# Substitutions in a minibinder against a GNAT family acetyltransferase

The target is a GNAT family acetyltransferase from Pseudomonadota.

Target sequence: MLGLPAIRLATPADAQAIAALSRDAIERGLHWRYTPARILAAIRSRTTNVAVAHGTGALHAFAIMDYGDTTAHLVLLGVQTTQRRRGLGARLLTWLEDAARIAGIERVDVECRADNPGAIAFYRRCGYRVQGVFPHYYEGRIDAVRLAKTLLQDAPDRDQM

Starting binder sequence: MRIELKDGYIIIDGIENDSKLPRRIARVKSNGYEVVSVKRKKVIVNGEEKTRYIIKARPKKRR

Modelled complex:
């Protein structure tokens, strides 16, 4: 069926919209850290992918994943409030996880606000497991929950024994 | 490293100790991808010699 938003890597032209969505959907009640300049730096970074889902000329969702040697860190995942019932967050996350797994990443880590049970439930539905709580993680006042997912390595197609 | 998914290819652009590059390539292959090319160049990072690499790979054909 047509109409599903396309997922792609962000370009510099996306930076303003991404920063606004981060401010409004992720950083509510916090100082705005992911300004357009910071988003642009992430788009240009050699260790970071910024992915977007656009529909009908508007940004519907974005994610930022930072890559180490065998672990990745999901830095942000944001979905427009009006678009949340469409599974876009899971689609973006799966898209980034698949790329990471193919490249040899074994685990993805994420933090989310402890006062956001919807986010915690979302990550658990995506196969993430709670690892712990970091007190006063956000601005020294809001706790974070850390979650992690082990990425399954595909075996080569069955070899004869 | 930076990972791109483009036109059916995965492109992995990274900097690593040279001894780790064969393992990275093996992981790409074990995940069902055929490596089309590997470009590499020696670079110095914080006084240490490393290899910048670009791996281009595509899904293996099934039978």

The structures and binding effects are all computed rather than measured, and may be mistaken.

1. The first round makes R2K: probably a better binder. On the binder's first strand, R2 lies against target R46, pairs backbones with it, and hydrogen bonds to the backbone of target I43 and S45. Lysine keeps all of this and adds the backbone of target T48, perhaps because its compact ammonium group fits among these carbonyls better than a flat guanidinium. This becomes the working design.

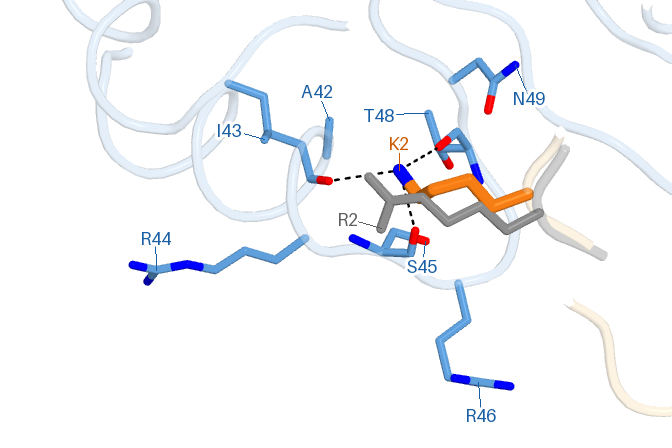
R2K beside target I43, S45, R46 and T48, with the old side chain gray, the new one orange and target residues blue. These views use one predicted model apiece and draw its polar contacts as dashes; the text counts only contacts that most of the models share.

2. With I3V/R24L/R52E, predicted binding suffers badly, and no reliable pose emerges. In the working design, I3 sits against target Y67, A99 and A103; R24, on the helix, forms a salt bridge with target D69 and bonds to the backbone of D69 and A103; and R52 lies against target R46. Valine may underfill its site, and leucine cannot make those polar bonds, but the effects cannot be separated. None is kept.

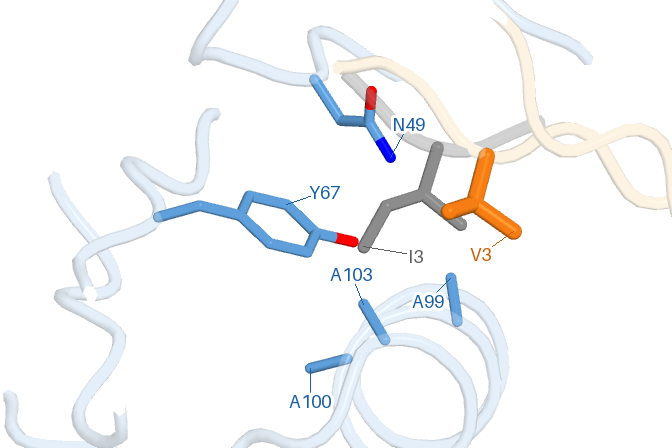
I3V with target N49, Y67, A99 and A103.

3. Where K2R/I3W/N31H is made, modelled affinity falls steeply, and the variant is dropped without a trustworthy pose. The round undoes the lysine substitution and replaces binder N31, which bonds to target Q153 and the backbone of R101 and I102. Tryptophan may also be too large for the space binder I3 occupies, although it is not tested alone.

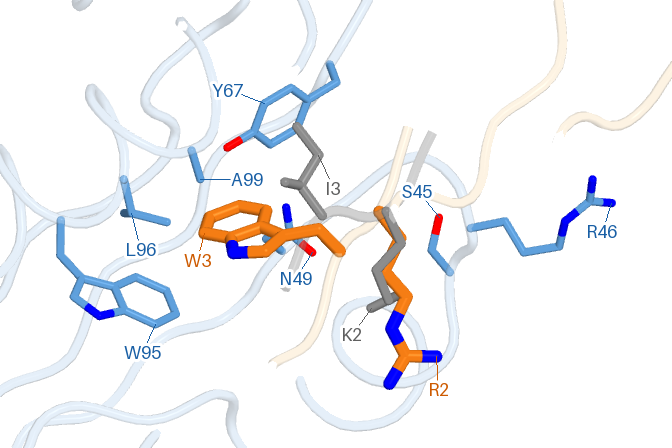
I3W and K2R with target R46, N49, Y67, W95 and A99.

4. Following R23Q/R27A, computed affinity decreases relative to the working design, so both helix arginines stay. Position 23 makes no lasting contact in either form. Binder R27, however, rests on target G104 and pairs with E106, whereas alanine only grazes target I102, A103 and G104. The contacts of binder L5 with target A99 and binder N31 with target Q153 also disappear. Position 27 is the likelier cause, since a methyl group offers no polar interaction in exchange.

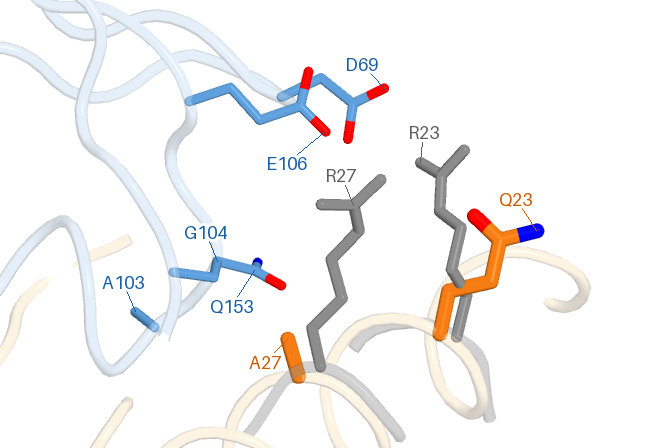
R27A and R23Q with target D69, A103, G104 and E106.

5. Applied to the working design, K29E/Y53F is predicted to be roughly neutral. Position 29 on the binder's helix and position 53 on its fourth strand have no stable contact with the target before or after, which probably explains why a charge reversal and a lost hydroxyl matter so little. The pair is not carried forward.

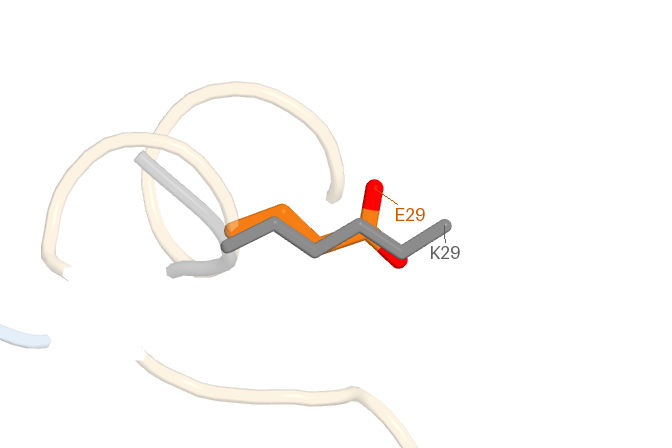
K29E, with no target residue near enough to be drawn.

6. Under M1I/K2V/R23H, predicted binding is about preserved, but in a different pose. Binder M1 had been lying against target Y67, A103 and I105, and K2 had been bonding to the target backbone around S45; neither replacement holds a contact. Instead, binder H23 meets target R46 and hydrogen bonds to N49 and the backbone of T48. Because the arrangement changes, this says little about what the original interface tolerates. The working design stands.

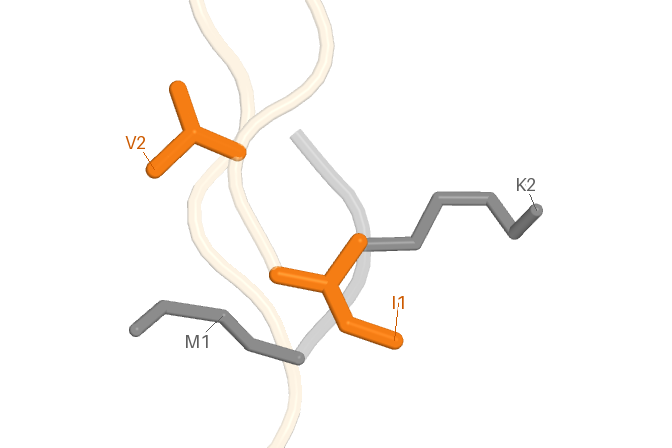
M1I and K2V, with the old binder laid onto the new pose and no target residue near enough to be drawn.

7. Next comes L5P: probably a worse binder. On the first strand, L5 covers W95 and A99 of a target helix, while proline reaches only W95. A new contact between binder K2 and target T48 does not make up the difference. Reduced hydrophobic coverage is a plausible reason, and proline, with its constrained ring and missing amide hydrogen, also suits strands poorly. Leucine stays.

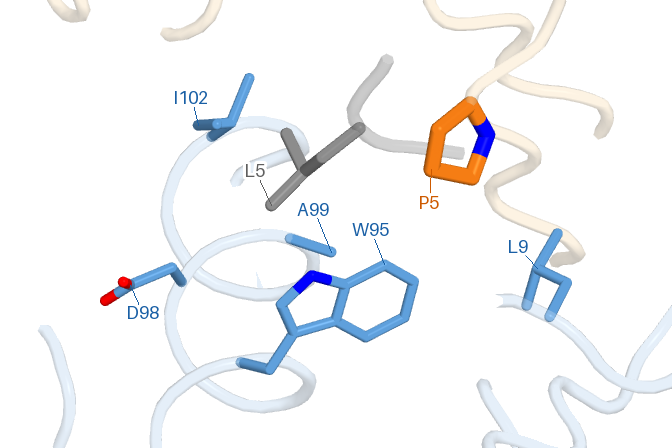
L5P with target W95, D98 and A99.

8. As for K2R/N31Q/E49K, modelled binding is essentially unaffected, and the variant is set aside. Binder R2 retains only the backbone pairing with target R46. Binder Q31 leans on target R101 and I102 without asparagine's hydrogen bonds, and binder position 49 makes no steady contact. Given the lost bonds and the first round, one might expect a penalty; the contacts do not explain its absence.

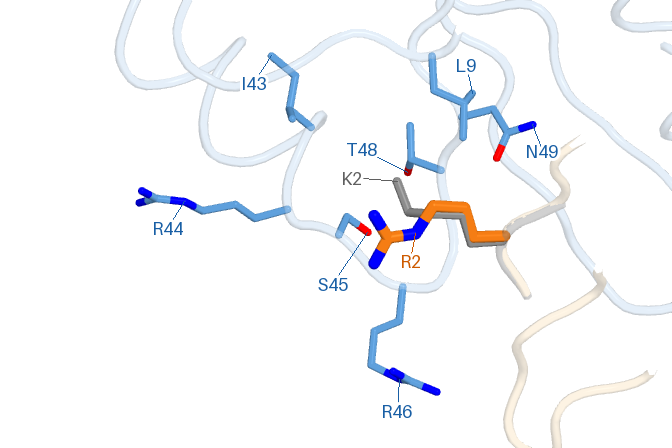
K2R with target I43, S45, R46 and T48.

9. Where E4D/L5M is made, the binder's expected affinity climbs. Position 4 touches target L9 with either acidic side chain. Methionine at position 5 keeps target W95 and A99 and also reaches D98, suggesting that a longer, flexible side chain lies more fully along this helix. That makes L5M the more visible contributor, though the round does not isolate it. Both substitutions enter the working design.

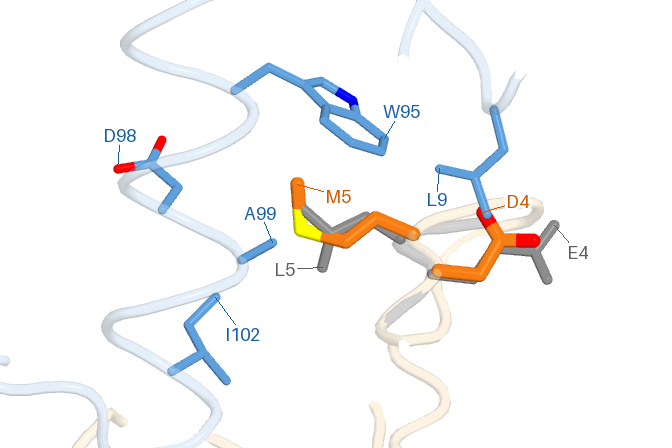
L5M and E4D with target L9, W95, D98 and A99.

10. After D4K/R24L, predicted affinity decreases sharply against the working design, and the binder can no longer be placed with confidence. D4K reverses a charge beside target L9, while R24L removes the group that bonds to target D69 and the backbone of A103. Both rounds containing R24L have now lost the pose, which points to those polar bonds, although other substitutions accompany it each time. The variant is discarded.

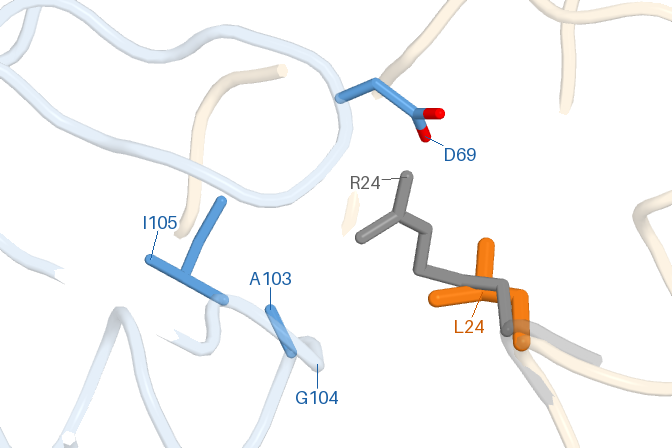
R24L, with the variant laid onto the earlier pose beside target D69, A103, G104 and I105.

11. Applied alone, R52H is predicted to be detrimental to binding. On the fourth strand, R52 lies against target R46 despite their like charges, as arginines can by stacking. Histidine scarcely reaches it, and the salt bridge from binder D13 to target R46 is lost too. In this background, those losses apparently outweigh any relief from repulsion, and the working design is unchanged.

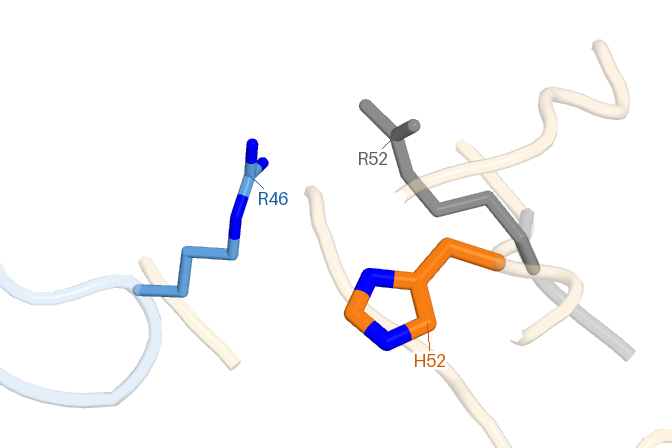
R52H beside target R46.

12. Under G14A/R27S/R40Q, computed binding is improved. Serine at position 27 gives up the salt bridge to target E106 but bonds to Q153 and the backbone of R101, I102 and G104, while binder V28 gains a backbone hydrogen bond with target I102. A small hydroxyl-bearing residue may let the binder settle against the end of the target helix, making bonds that alanine's side chain cannot. Binder A14 only brushes target R46, and Q40 has no steady partner, so serine is the likeliest contributor, though unproven. All three are kept.

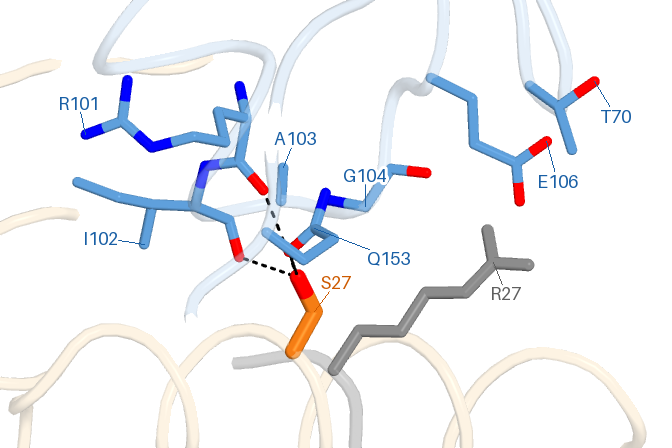
R27S with target R101, I102, G104, E106 and Q153.

13. This round makes K20L/V36L/R52H: probably a better binder. On the helix, L20 still lies against target D69 but lacks lysine's salt bridge. Binder R23 and R24 also lose salt bridges to D69, and R23 pairs with target E106 instead. Position 36 remains out of steady contact. H52 now hydrogen bonds to target R46, replacing a like-charge pairing. Since R52H alone fared worse in round 11, either its effect depends on the surrounding sequence or its companions outweigh it. The three join the working design.

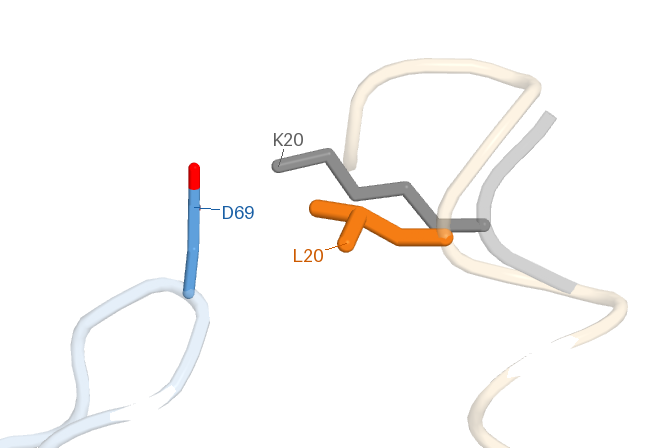
K20L beside target D69.

14. With M5G, modelled binding suffers greatly. Glycine loses methionine's hold on target W95, D98 and A99, and the effect spreads: binder I3 comes off target A103, and binder V28 no longer rests on target I102. Added packing between binder R23 and target E106 does not compensate. Position 5 appears to anchor this hydrophobic face, and glycine's flexibility may also loosen the strand. Methionine is retained.

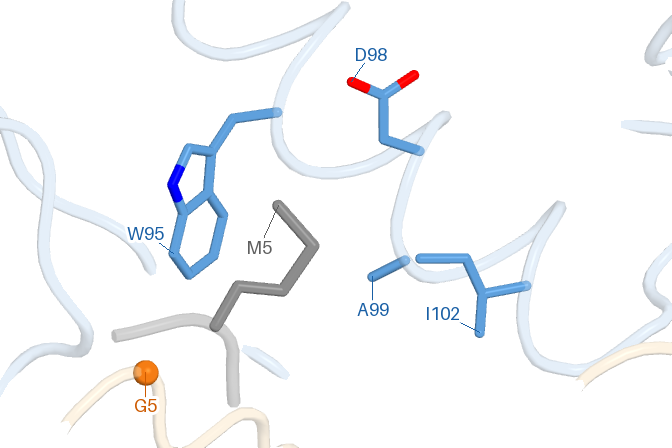
M5G with target W95, D98, A99 and I102.

15. Where D18E/N46D/K61E is made, predicted affinity slips, and the variant is not kept. None of these binder positions, one in the helix and two in loops, has a stable target contact before or after. Binder K2 does lose its backbone pairing with target R46. The added negative charge might act indirectly, but the contacts give no clear explanation.

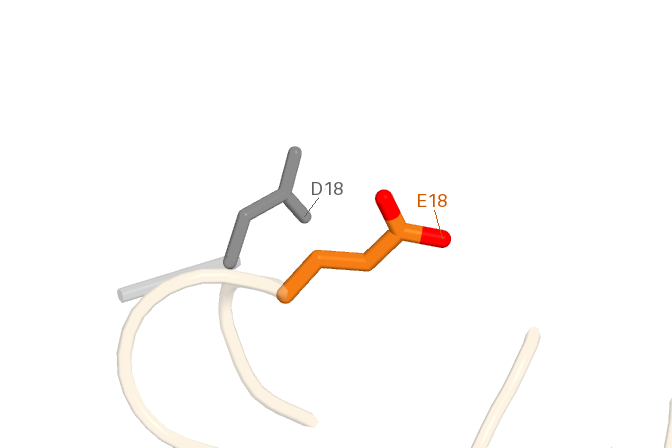
D18E, with no target residue near enough to be drawn.

16. Following I15E, computed affinity decreases greatly relative to the working design. On the second strand, I15 lies against target R46. Glutamate might seem a natural partner for that arginine, yet it makes no lasting contact. Elsewhere, binder K2 leaves target L9, binder E16 moves away from target D69, and binder R24 and V43 pick up packing on target A103 and R46, respectively. Losing a nonpolar, strand-favoring residue may disturb how the binder sits. Isoleucine stays.

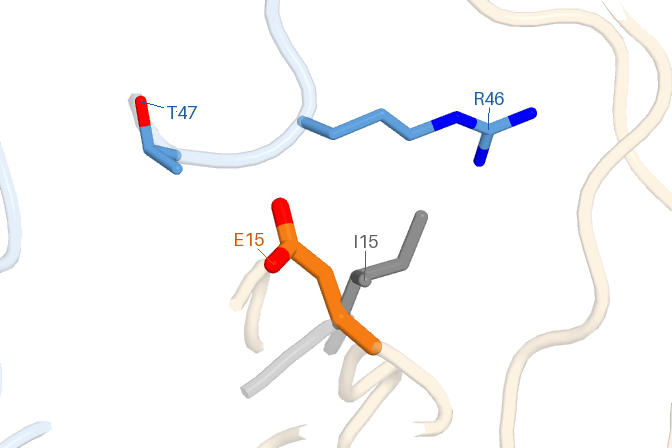
I15E with target R46 and T47.

The best design overall is the one from round 13, carrying R2K/E4D/L5M/G14A/K20L/R27S/V36L/R40Q/R52H. It is predicted to bind far better than the starting design, and its interface is modelled with confidence.

Final binder sequence: MKIDMKDGYIIIDAIENDSLLPRRIASVKSNGYEVLSVKQKKVIVNGEEKTHYIIKARPKKRR

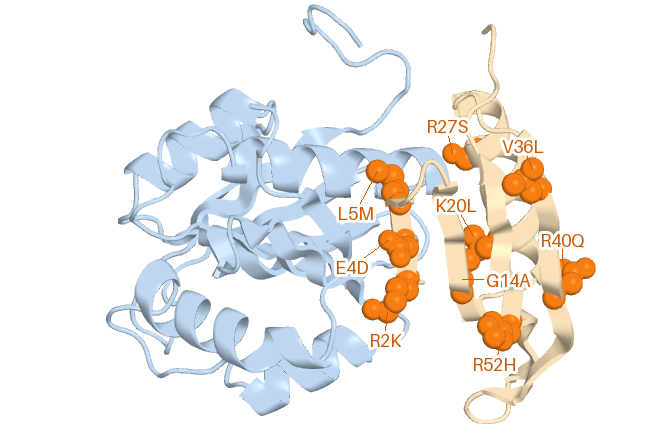
The final complex, with the target pale blue, the binder pale orange and side chains that differ from the start as orange spheres.

The predictions favor a binder that covers the target helix from W95 to A103 with nonpolar side chains. Position 5 gives the clearest evidence: methionine or leucine serves, proline does worse and glycine far worse. Binder M1 and I3 cover target Y67 and A103, I12 adds to the cover on A103, and binder I10, V28 and Y33 gather around target I102.

Around that patch, the predictions favor hydrogen bond donors facing exposed target backbone: lysine at binder position 2, arginine at 24 and a small polar residue such as serine at 27. Salt bridges to target D69 appear dispensable. Target R46 is best met by a mixed surface, with an acid at binder position 13, a nonpolar side chain at 15 and, in the final background, histidine at 52.

The substitutions to avoid are glycine or proline at position 5 and glutamate at 15. Valine or tryptophan at 3, leucine at 24 and alanine at 27 also look unfavorable, though each is seen only in combination with other changes.